Substitutions in a minibinder against a PadR family regulator

A tyrosine stood out from a helix at the centre of this site, offering a broad ring for packing and a hydroxyl for hydrogen bonding. It belonged to a PadR family transcriptional regulator from Evtepia sp., shown here as a sequence that may be only one domain of the protein.

Target: MKKDAPVPTAARKKKKASPSRFQVSMKKATTEMLTLFLLRQKPMYTYEMIQSIEQLSGGVISFHNLYLATYRLQDDKYIQEAYQELSEDNRTRIYFSITPEGSQYLDQLIQEYRTFTQTIEDIFQREPIDLGETPPLLTTPPE

Starting binder: QSLLYEIGPFLAPIAAEEAEEHEEDGVEALEALLTKEFIEDLAEYFGVTEEEAQAAADQYLRERRQ

The predicted pose of the binder on its target:
């Protein structure tokens, strides 16, 4: 029986412009937070998490894989292998679950994210900004 | 210290899962997995340079092609 997956895995063709360096950096910076958020909802395997992030973001956030993020989180004991299961197609799937330490770490990450983004928004709201408030280096060194 | 001995146990289960998810053999799965982005992440994870991570991954892949 053919598995009914709405988005095929890694061979999927997408018609998207190349992401900017900014988008790549933001994706990398949020990988662990998004992974922990999903695993706080229920145990999931890797491709389930990838698919969920893509669907929740309306296609804005798309990961090719999450293996290094999940292994780092597991090494730090924020997630653990919950169980393994054979899929309907006889594929082996390793499900991860969040630990209490991981759930606490997620709360910390979310707070740090909110603080950081609000701080940036506060800077933007100060436009126009008076950069002349700091005395310039106005003196020419004595010669 | 041989980075290959640290990387092998790390890559083997990932390659097996990739092979099953995409109905590929393990070598094809490894080739598709070892993108520039993955090598950068691998280097960061193991605390080595990207060149060292690439060399170890290439050696691991060559050994599996035999």
């Amino acid at each position: 029986m053919k598995k009914d997956a709405p988005v095929p895995t890694a061979a999927r063709k997408k018609k998207k412009a190349s992401p900017s360096r900014f988008q790549v950096s933001m994706k990398k910076a949020t990988t662990e937070m998004l992974t922990l958020f999903l695993l706080r909802q229920k145990p999931m395997y890797t491709y389930e998490m990838i698919q969920s992030i893509e669907q929740l973001s309306g296609g804005v956030i798309s990961f090719h894989n999450l293996y290094l993020a999940t292994y780092r989180l597991q090494d730090d004991k924020y997630i653990q292998e919950a169980y393994q299961e054979l899929s309907e197609d006889n594929r082996t799937r390793i499900y991860f679950s969040i630990t209490p330490e991981g759930s606490q770490y997620l709360d910390q990450l979310i707070q740090e994210y909110r603080t950081f983004t609000q701080t940036i928004e506060d800077i933007f709201q100060r436009e126009p900004i008076d950069l002349g408030e700091t005395p310039p280096l106005l003196t020419t060194p004595p010669e | 210290q041989s980075l290959l001995y640290e990387i092998g146990p790390f890559l083997a289960p990932i390659a097996a899962e990739e092979a099953e998810e995409h109905e590929e053999d393990g070598v094809e799965a490894l080739e598709a997995l070892l993108t520039k982005e993955f090598i950068e992440d691998l280097a960061e994870y193991f605390g080595v340079t990207e060149e060292e991570a690439q060399a170890a991954a290439d050696q691991y892949l060559r050994e599996r092609r035999q």

That tyrosine, target Y67, lay beside L68 and Y71, with Y47 on another helix and R91 and R93 on a strand. The 66-residue helical binder faced them with its first and third helices. All structures and effects described here were computed, and none was measured. Each trial altered the best design so far, called the reference, and was compared with it.

1. E18V+E20F replaced two glutamates in the binder's first helix. E18 had packed against and hydrogen-bonded to target Y47 and Y67, and E20 had rested on R91. Adding the pair made little difference to predicted binding, and the reference stood. V18 kept only the packing on Y67, while F20 spread across target S87, R91, T92 and R93. The wider contact may have offset the lost hydrogen bonds.

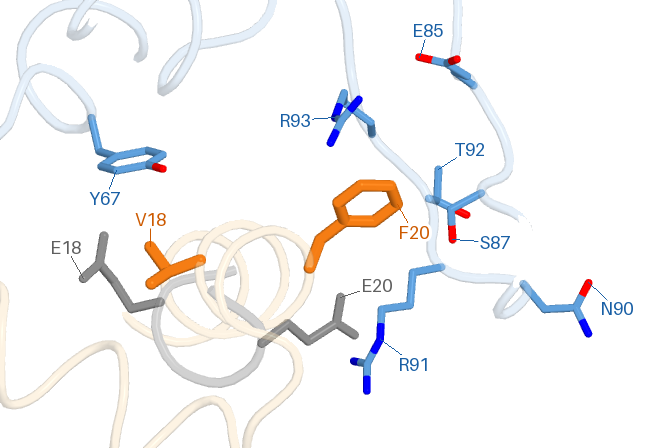
E18V+E20F near target Y67, S87 and R91 to R93, with old side chains gray, new ones orange and target residues blue. Throughout, dashed lines are the polar contacts of just the one model drawn; only those that persist from model to model count as bonds in the text.

2. F10M+H22F+F38W changed three rings: F10 had lain on target L68 and Y71, H22 on Y47, and F38, in the third helix, on L68. Introduced into the binder, they gave a lower predicted affinity. The variant could not be placed reliably, so no single substitution could be blamed.

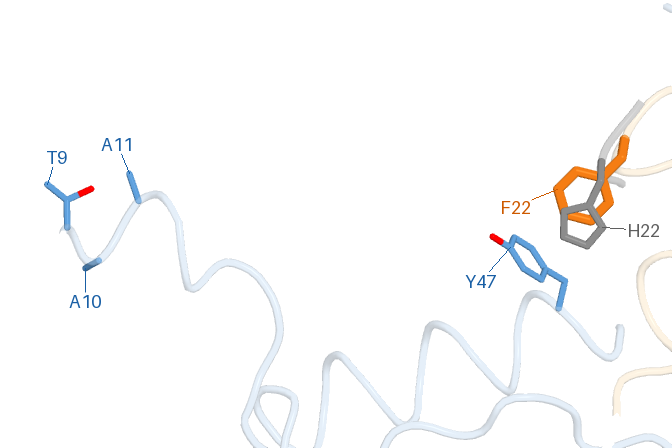
H22F beside target T9, A10, A11 and Y47.

3. E24G removed a loop side chain that had no lasting contact with the target. With it made, the binder was expected to bind about equally well, and the reference was retained. G24 also stayed clear, which probably explained the indifference, although binder E20 gained a salt bridge to target R93 and binder L33 reached H64 and Y67.

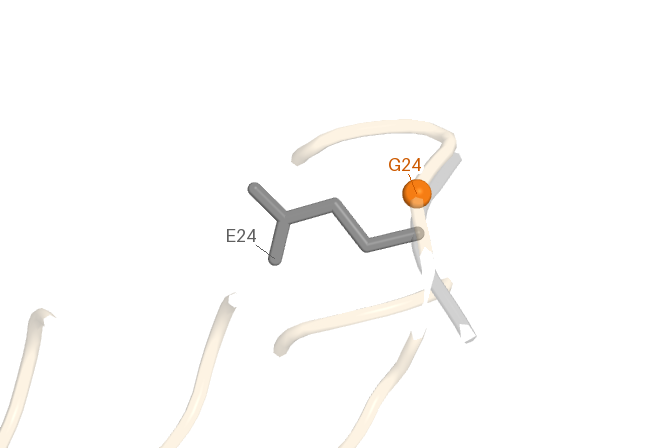
E24G, with no target residue near enough to be drawn.

4. F10L+Y45D altered two binder residues that shared target L68 and Y71; binder Y45, in the third helix, had also covered R72. Here, predicted binding suffered, and no dependable pose emerged. A short, charged aspartate would plausibly cover that surface poorly, but its effect was not separated from that of F10L.

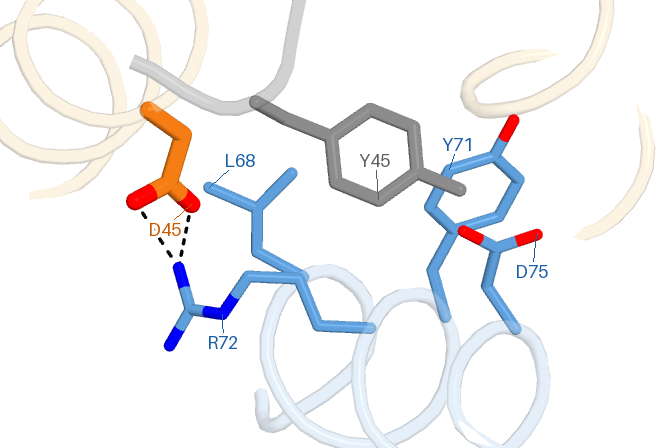
Binder Y45D facing target L68, Y71, R72 and D75.

5. D41F+Y45Q changed D41, which had leaned on target L68, together with binder Y45, its neighbour over L68, Y71 and R72. The variant probably bound less strongly, according to the prediction. Its position was uncertain, but a ring at 41 apparently did not make up for removing the one at 45.

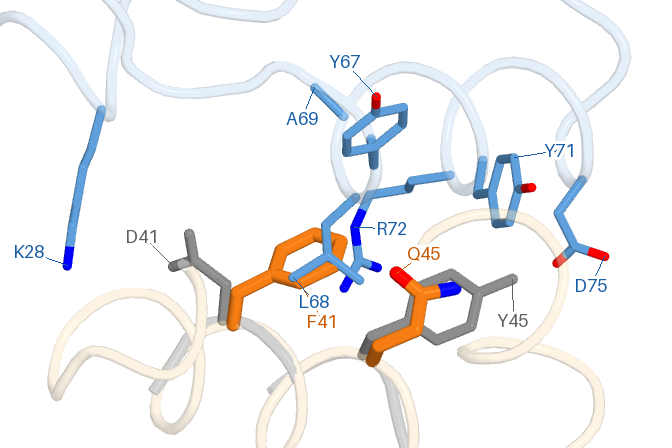
D41F+Y45Q laid onto the reference pose, near target K28, L68, Y71 and R72.

6. I14L exchanged one isomer for another in the first helix, where I14 had sat against target Y67 and Y71. Adding it weakened predicted binding and left no convincing pose. Leucine branches one carbon farther from the backbone than isoleucine, so the fit against these rings may have depended on shape as well as hydrophobicity.

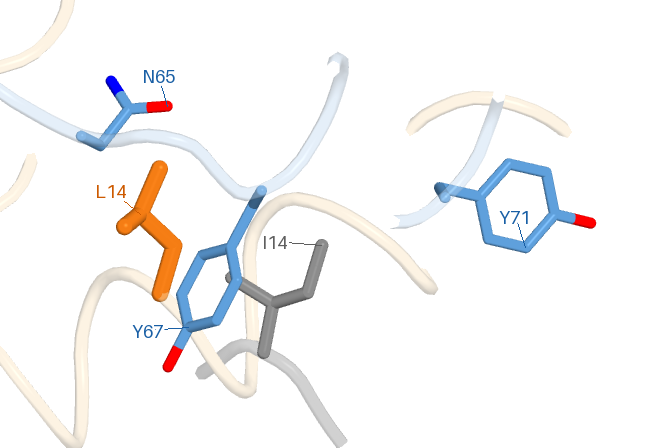
I14L beside target N65, Y67 and Y71.

7. F10M+E21N+F38Y involved the two phenylalanines on target L68, of which F10 also touched Y71, and E21, which had packed on Y47. Together they compromised the computed affinity. The model settled on no arrangement that could explain why. F10M and a bulkier residue at 38 had also appeared in trial 2, but neither had been tried alone.

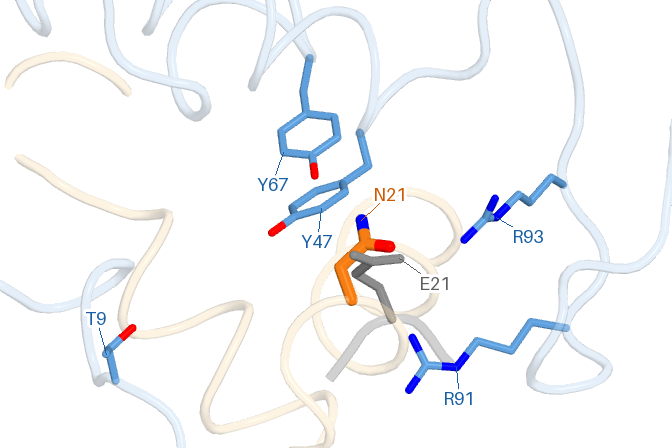
E21N among target Y47, Y67, R91 and R93.

8. H22E+F38D+Y45Q put polar side chains in place of binder rings that had met target Y47, L68, and the L68, Y71 and R72 patch, respectively. With these made, the binder was predicted to bind worse, and its placement was unresolved. Stripping so much ring surface from a largely nonpolar interface was a plausible cause.

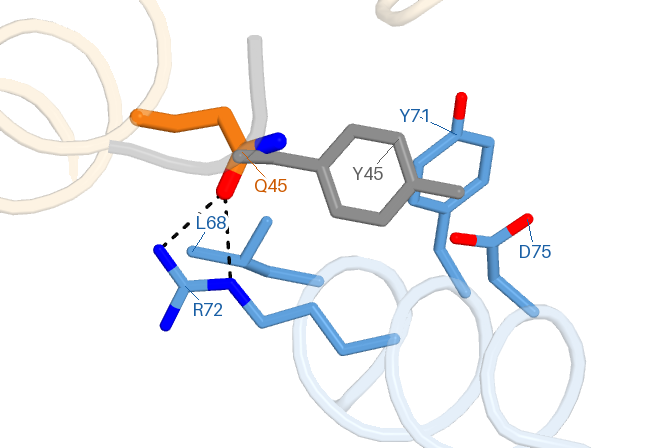
Binder Y45Q opposite target L68, Y71, R72 and D75.

9. A19G removed a methyl group from the first helix, at a position without steady target contact. Predicted binding improved, and the variant became the reference. G19 made no steady contact either, but L33 in the binder's second helix now packed on target Y67. That contact had also appeared without benefit in trial 3, so the gain was not clearly explained.

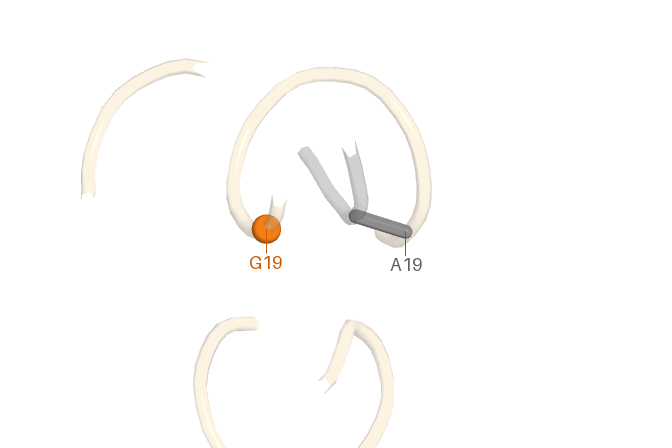
A19G, with no target residue within drawing range.

10. P13Q replaced a proline in the first helix that had no regular partner on the target. The variant was predicted to bind less strongly and had no trustworthy pose. Proline restricts the backbone and can bend a helix, so it may have helped position its neighbours, including I14.

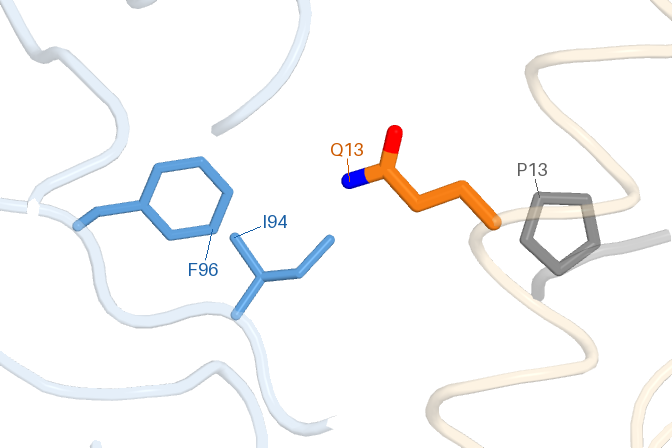
P13Q near target I94 and F96.

11. E18D+E21A+Y45R changed three hydrogen-bonding residues. In this reference, E18 had bonded to and packed on target Y67, E21 had rested on Y47 and paired with R93, and binder Y45 had added a hydrogen bond with D75 to its usual packing. Adding the set made predicted binding far weaker, with no credible pose. Shortened reach at 18 and 21, or a positive charge beside target R72, could each have contributed.

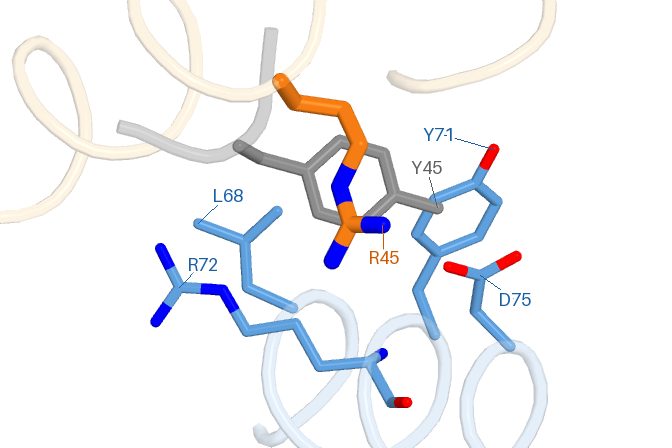
Binder Y45R by target L68, Y71, R72 and D75.

12. L42I moved a side-chain branch in the third helix, where L42 had packed on target L68. It gave a greatly improved predicted affinity and was carried forward. I42 only grazed L68, but binder F10 gained Y67 and E18 regained its packing and hydrogen bond with Y47. The binder lost contacts from D41 to L68, E44 to R72 and Y45 to D75. The benefit was therefore probably indirect, perhaps from better seating of the first helix.

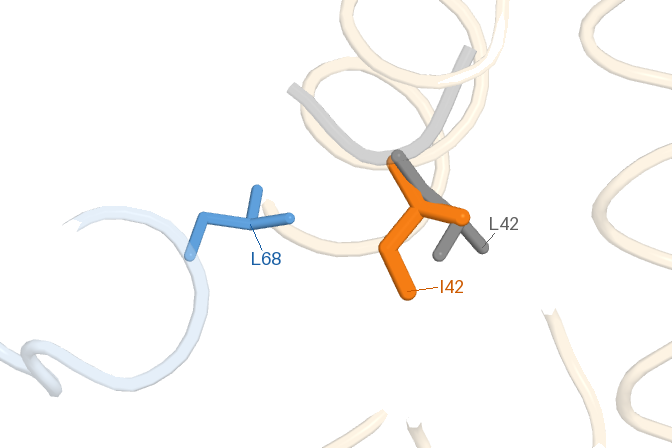
L42I next to target L68.

13. E17I replaced a first-helix glutamate that had hydrogen-bonded to the backbone of target T46. With it made, the binder was expected to bind far worse. I17 packed on target Y47, but the binder shifted: its E18 lost the bond to Y47, its F46 left Y71, and its E20 approached the like-charged D89. A hydrocarbon side chain cannot accept a hydrogen bond, so an anchor had probably been lost.

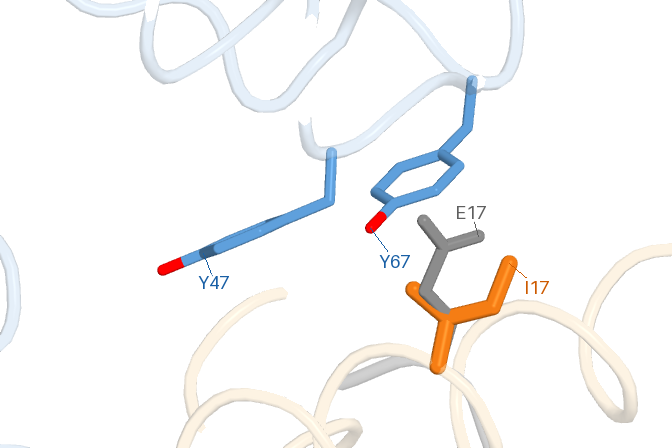
E17I near target Y47 and Y67, with the old binder laid onto the new pose.

14. E24M+L33H changed loop residue E24, which had no stable target contact, and L33, which had lain on target N65 and Y67. Predicted binding suffered heavily. M24 made a backbone hydrogen bond to target R91, while H33 kept Y67 but not N65. That small loss of packing hardly explained so large an effect.

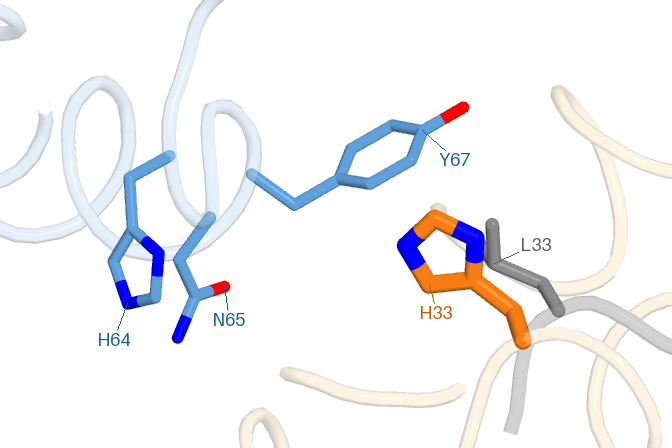
L33H alongside target H64, N65 and Y67.

15. E6R+F10L+E21H ran along the first helix. E6 had brushed target Y71, F10 had covered Y67, L68 and Y71, and E21 had packed on Y47 and paired with R93. The variant was predicted to bind more strongly and became the reference. R6 made a backbone hydrogen bond with Y71, L10 kept the phenylalanine's partners, and H21 packed on target Y45 and Y47, hydrogen-bonding to the former. Binder E17 gained target Y45 and the Y47 backbone, although E18 lost its bond to Y47. Fuller engagement of these tyrosines may have helped, but no substitution could be credited alone.

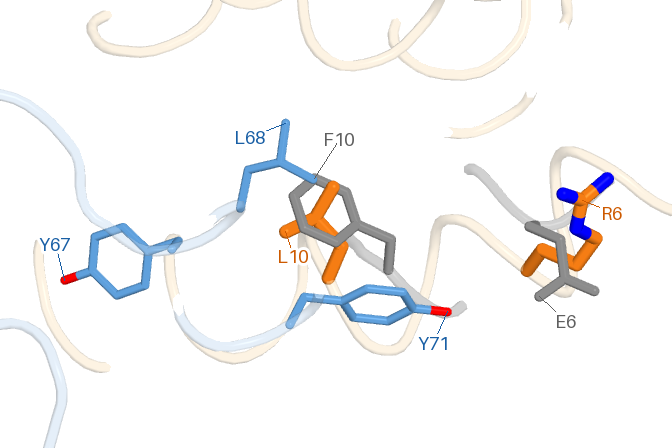
E6R+F10L against target Y67, L68 and Y71.

16. P9K+E23G replaced first-helix P9, which had only skimmed target Y71, and loop residue E23, which had no steady partner. Adding them made predicted binding much weaker. Neither position gained contacts, while binder L10 lost Y67 and F46 lost Y71. Removing a proline and adding a glycine may have loosened the backbone that positioned the interface.

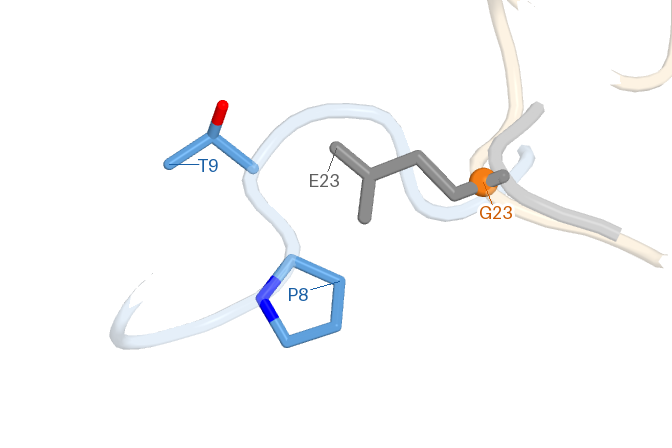
E23G near target P8 and T9.

17. A29R+F38W enlarged second-helix A29, which had just reached target R12, and F38, which now rested on N65. The pair severely compromised the computed affinity. R29 found no steady partner, and W38 spread over target N65, Y67 and L68. The binder moved, taking its L10 and E18 off Y67 and breaking the bond from E17 to the T46 backbone. The added bulk may have displaced more useful contacts.

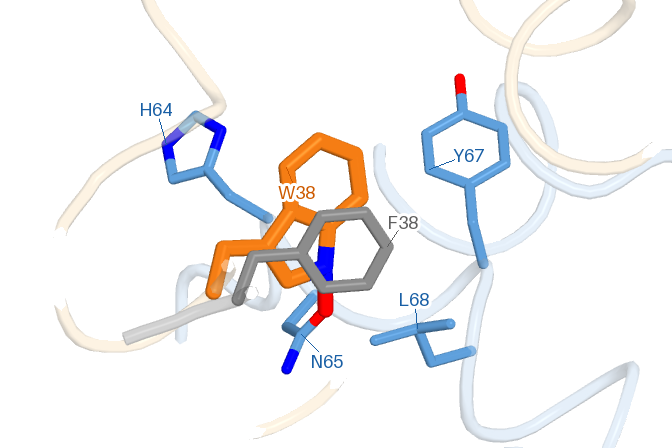
F38W among target H64, N65, Y67 and L68.

18. E17K+F38I altered E17, which had packed on target Y45 and Y67 and bonded to the T46 and Y47 backbone, and F38, which had touched N65. With both made, the binder was predicted to bind far worse, and no reliable pose was found. Lysine, like isoleucine in trial 13, could not replace the glutamate as an acceptor, though F38I may have shared the blame.

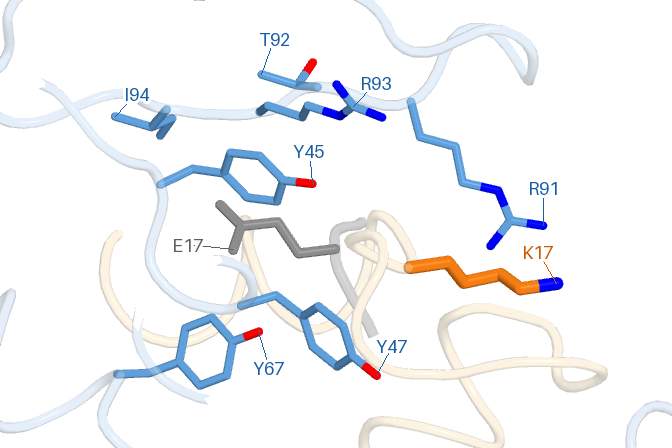
E17K laid onto the reference pose, near target Y45, Y47, Y67 and R93.

19. E24M+L33H was applied to a reference in which E24 formed a salt bridge with target R12 and a backbone hydrogen bond with R91, while L33 lay on N65 and Y67. Predicted binding improved, and the pair was kept. M24 preserved the R91 bond, and H33 packed on Y67 and bonded to the H64 backbone. That bond, absent in trial 14, may have satisfied the polar ring. The opposite outcomes suggested dependence on the intervening E6R+F10L+E21H, or variability in the predictions.

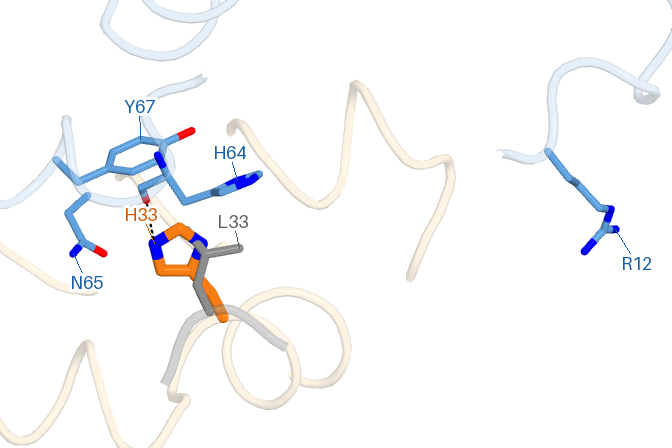
L33H with target R12, H64, N65 and Y67.

The best design overall carried E6R+F10L+A19G+E21H+E24M+L33H+L42I. It had a confidently modelled interface and was predicted to bind far better than the starting binder.

Final binder: QSLLYRIGPLLAPIAAEEGEHHEMDGVEALEAHLTKEFIEDIAEYFGVTEEEAQAAADQYLRERRQ

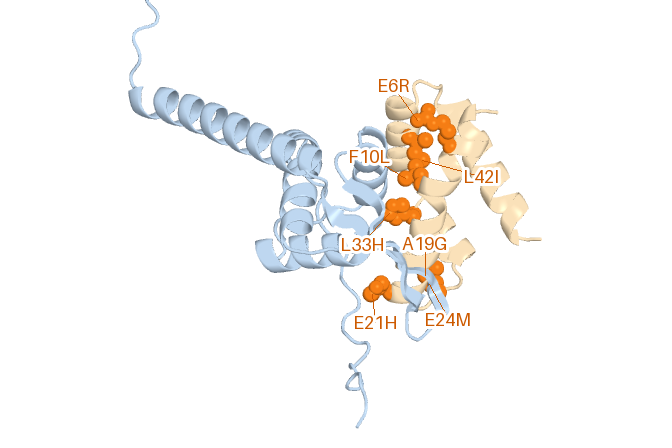
The final complex, with the target pale blue, the binder pale orange and side chains that differ from the start as orange spheres.

The predictions favored close-fitting nonpolar cover for target Y67, L68 and Y71. Binder position 10 supplied it as phenylalanine or leucine, 14 as isoleucine in preference to leucine, and 45 and 46 as aromatic rings. Behind them, isoleucine at 42 was strongly preferred despite little direct contact. Around this patch, the favored residues combined packing with hydrogen bonding: glutamate at 17 for the target T46 and Y47 backbone and, in the final context, histidines at 21 for target Y45 and at 33 for the H64 backbone. Glutamates at 18 and 20 served Y67 and R93 but could be exchanged together for nonpolar residues, and glycine was preferred at 19.

The changes to avoid were loss of the acceptor at 17, of the isoleucine at 14 or of the proline at 13. Replacing binder P9, F38 or Y45 also accompanied weaker predicted binding in every case, though always alongside other substitutions. Extra local contact was not favored when it drew the first helix away from the target's tyrosines.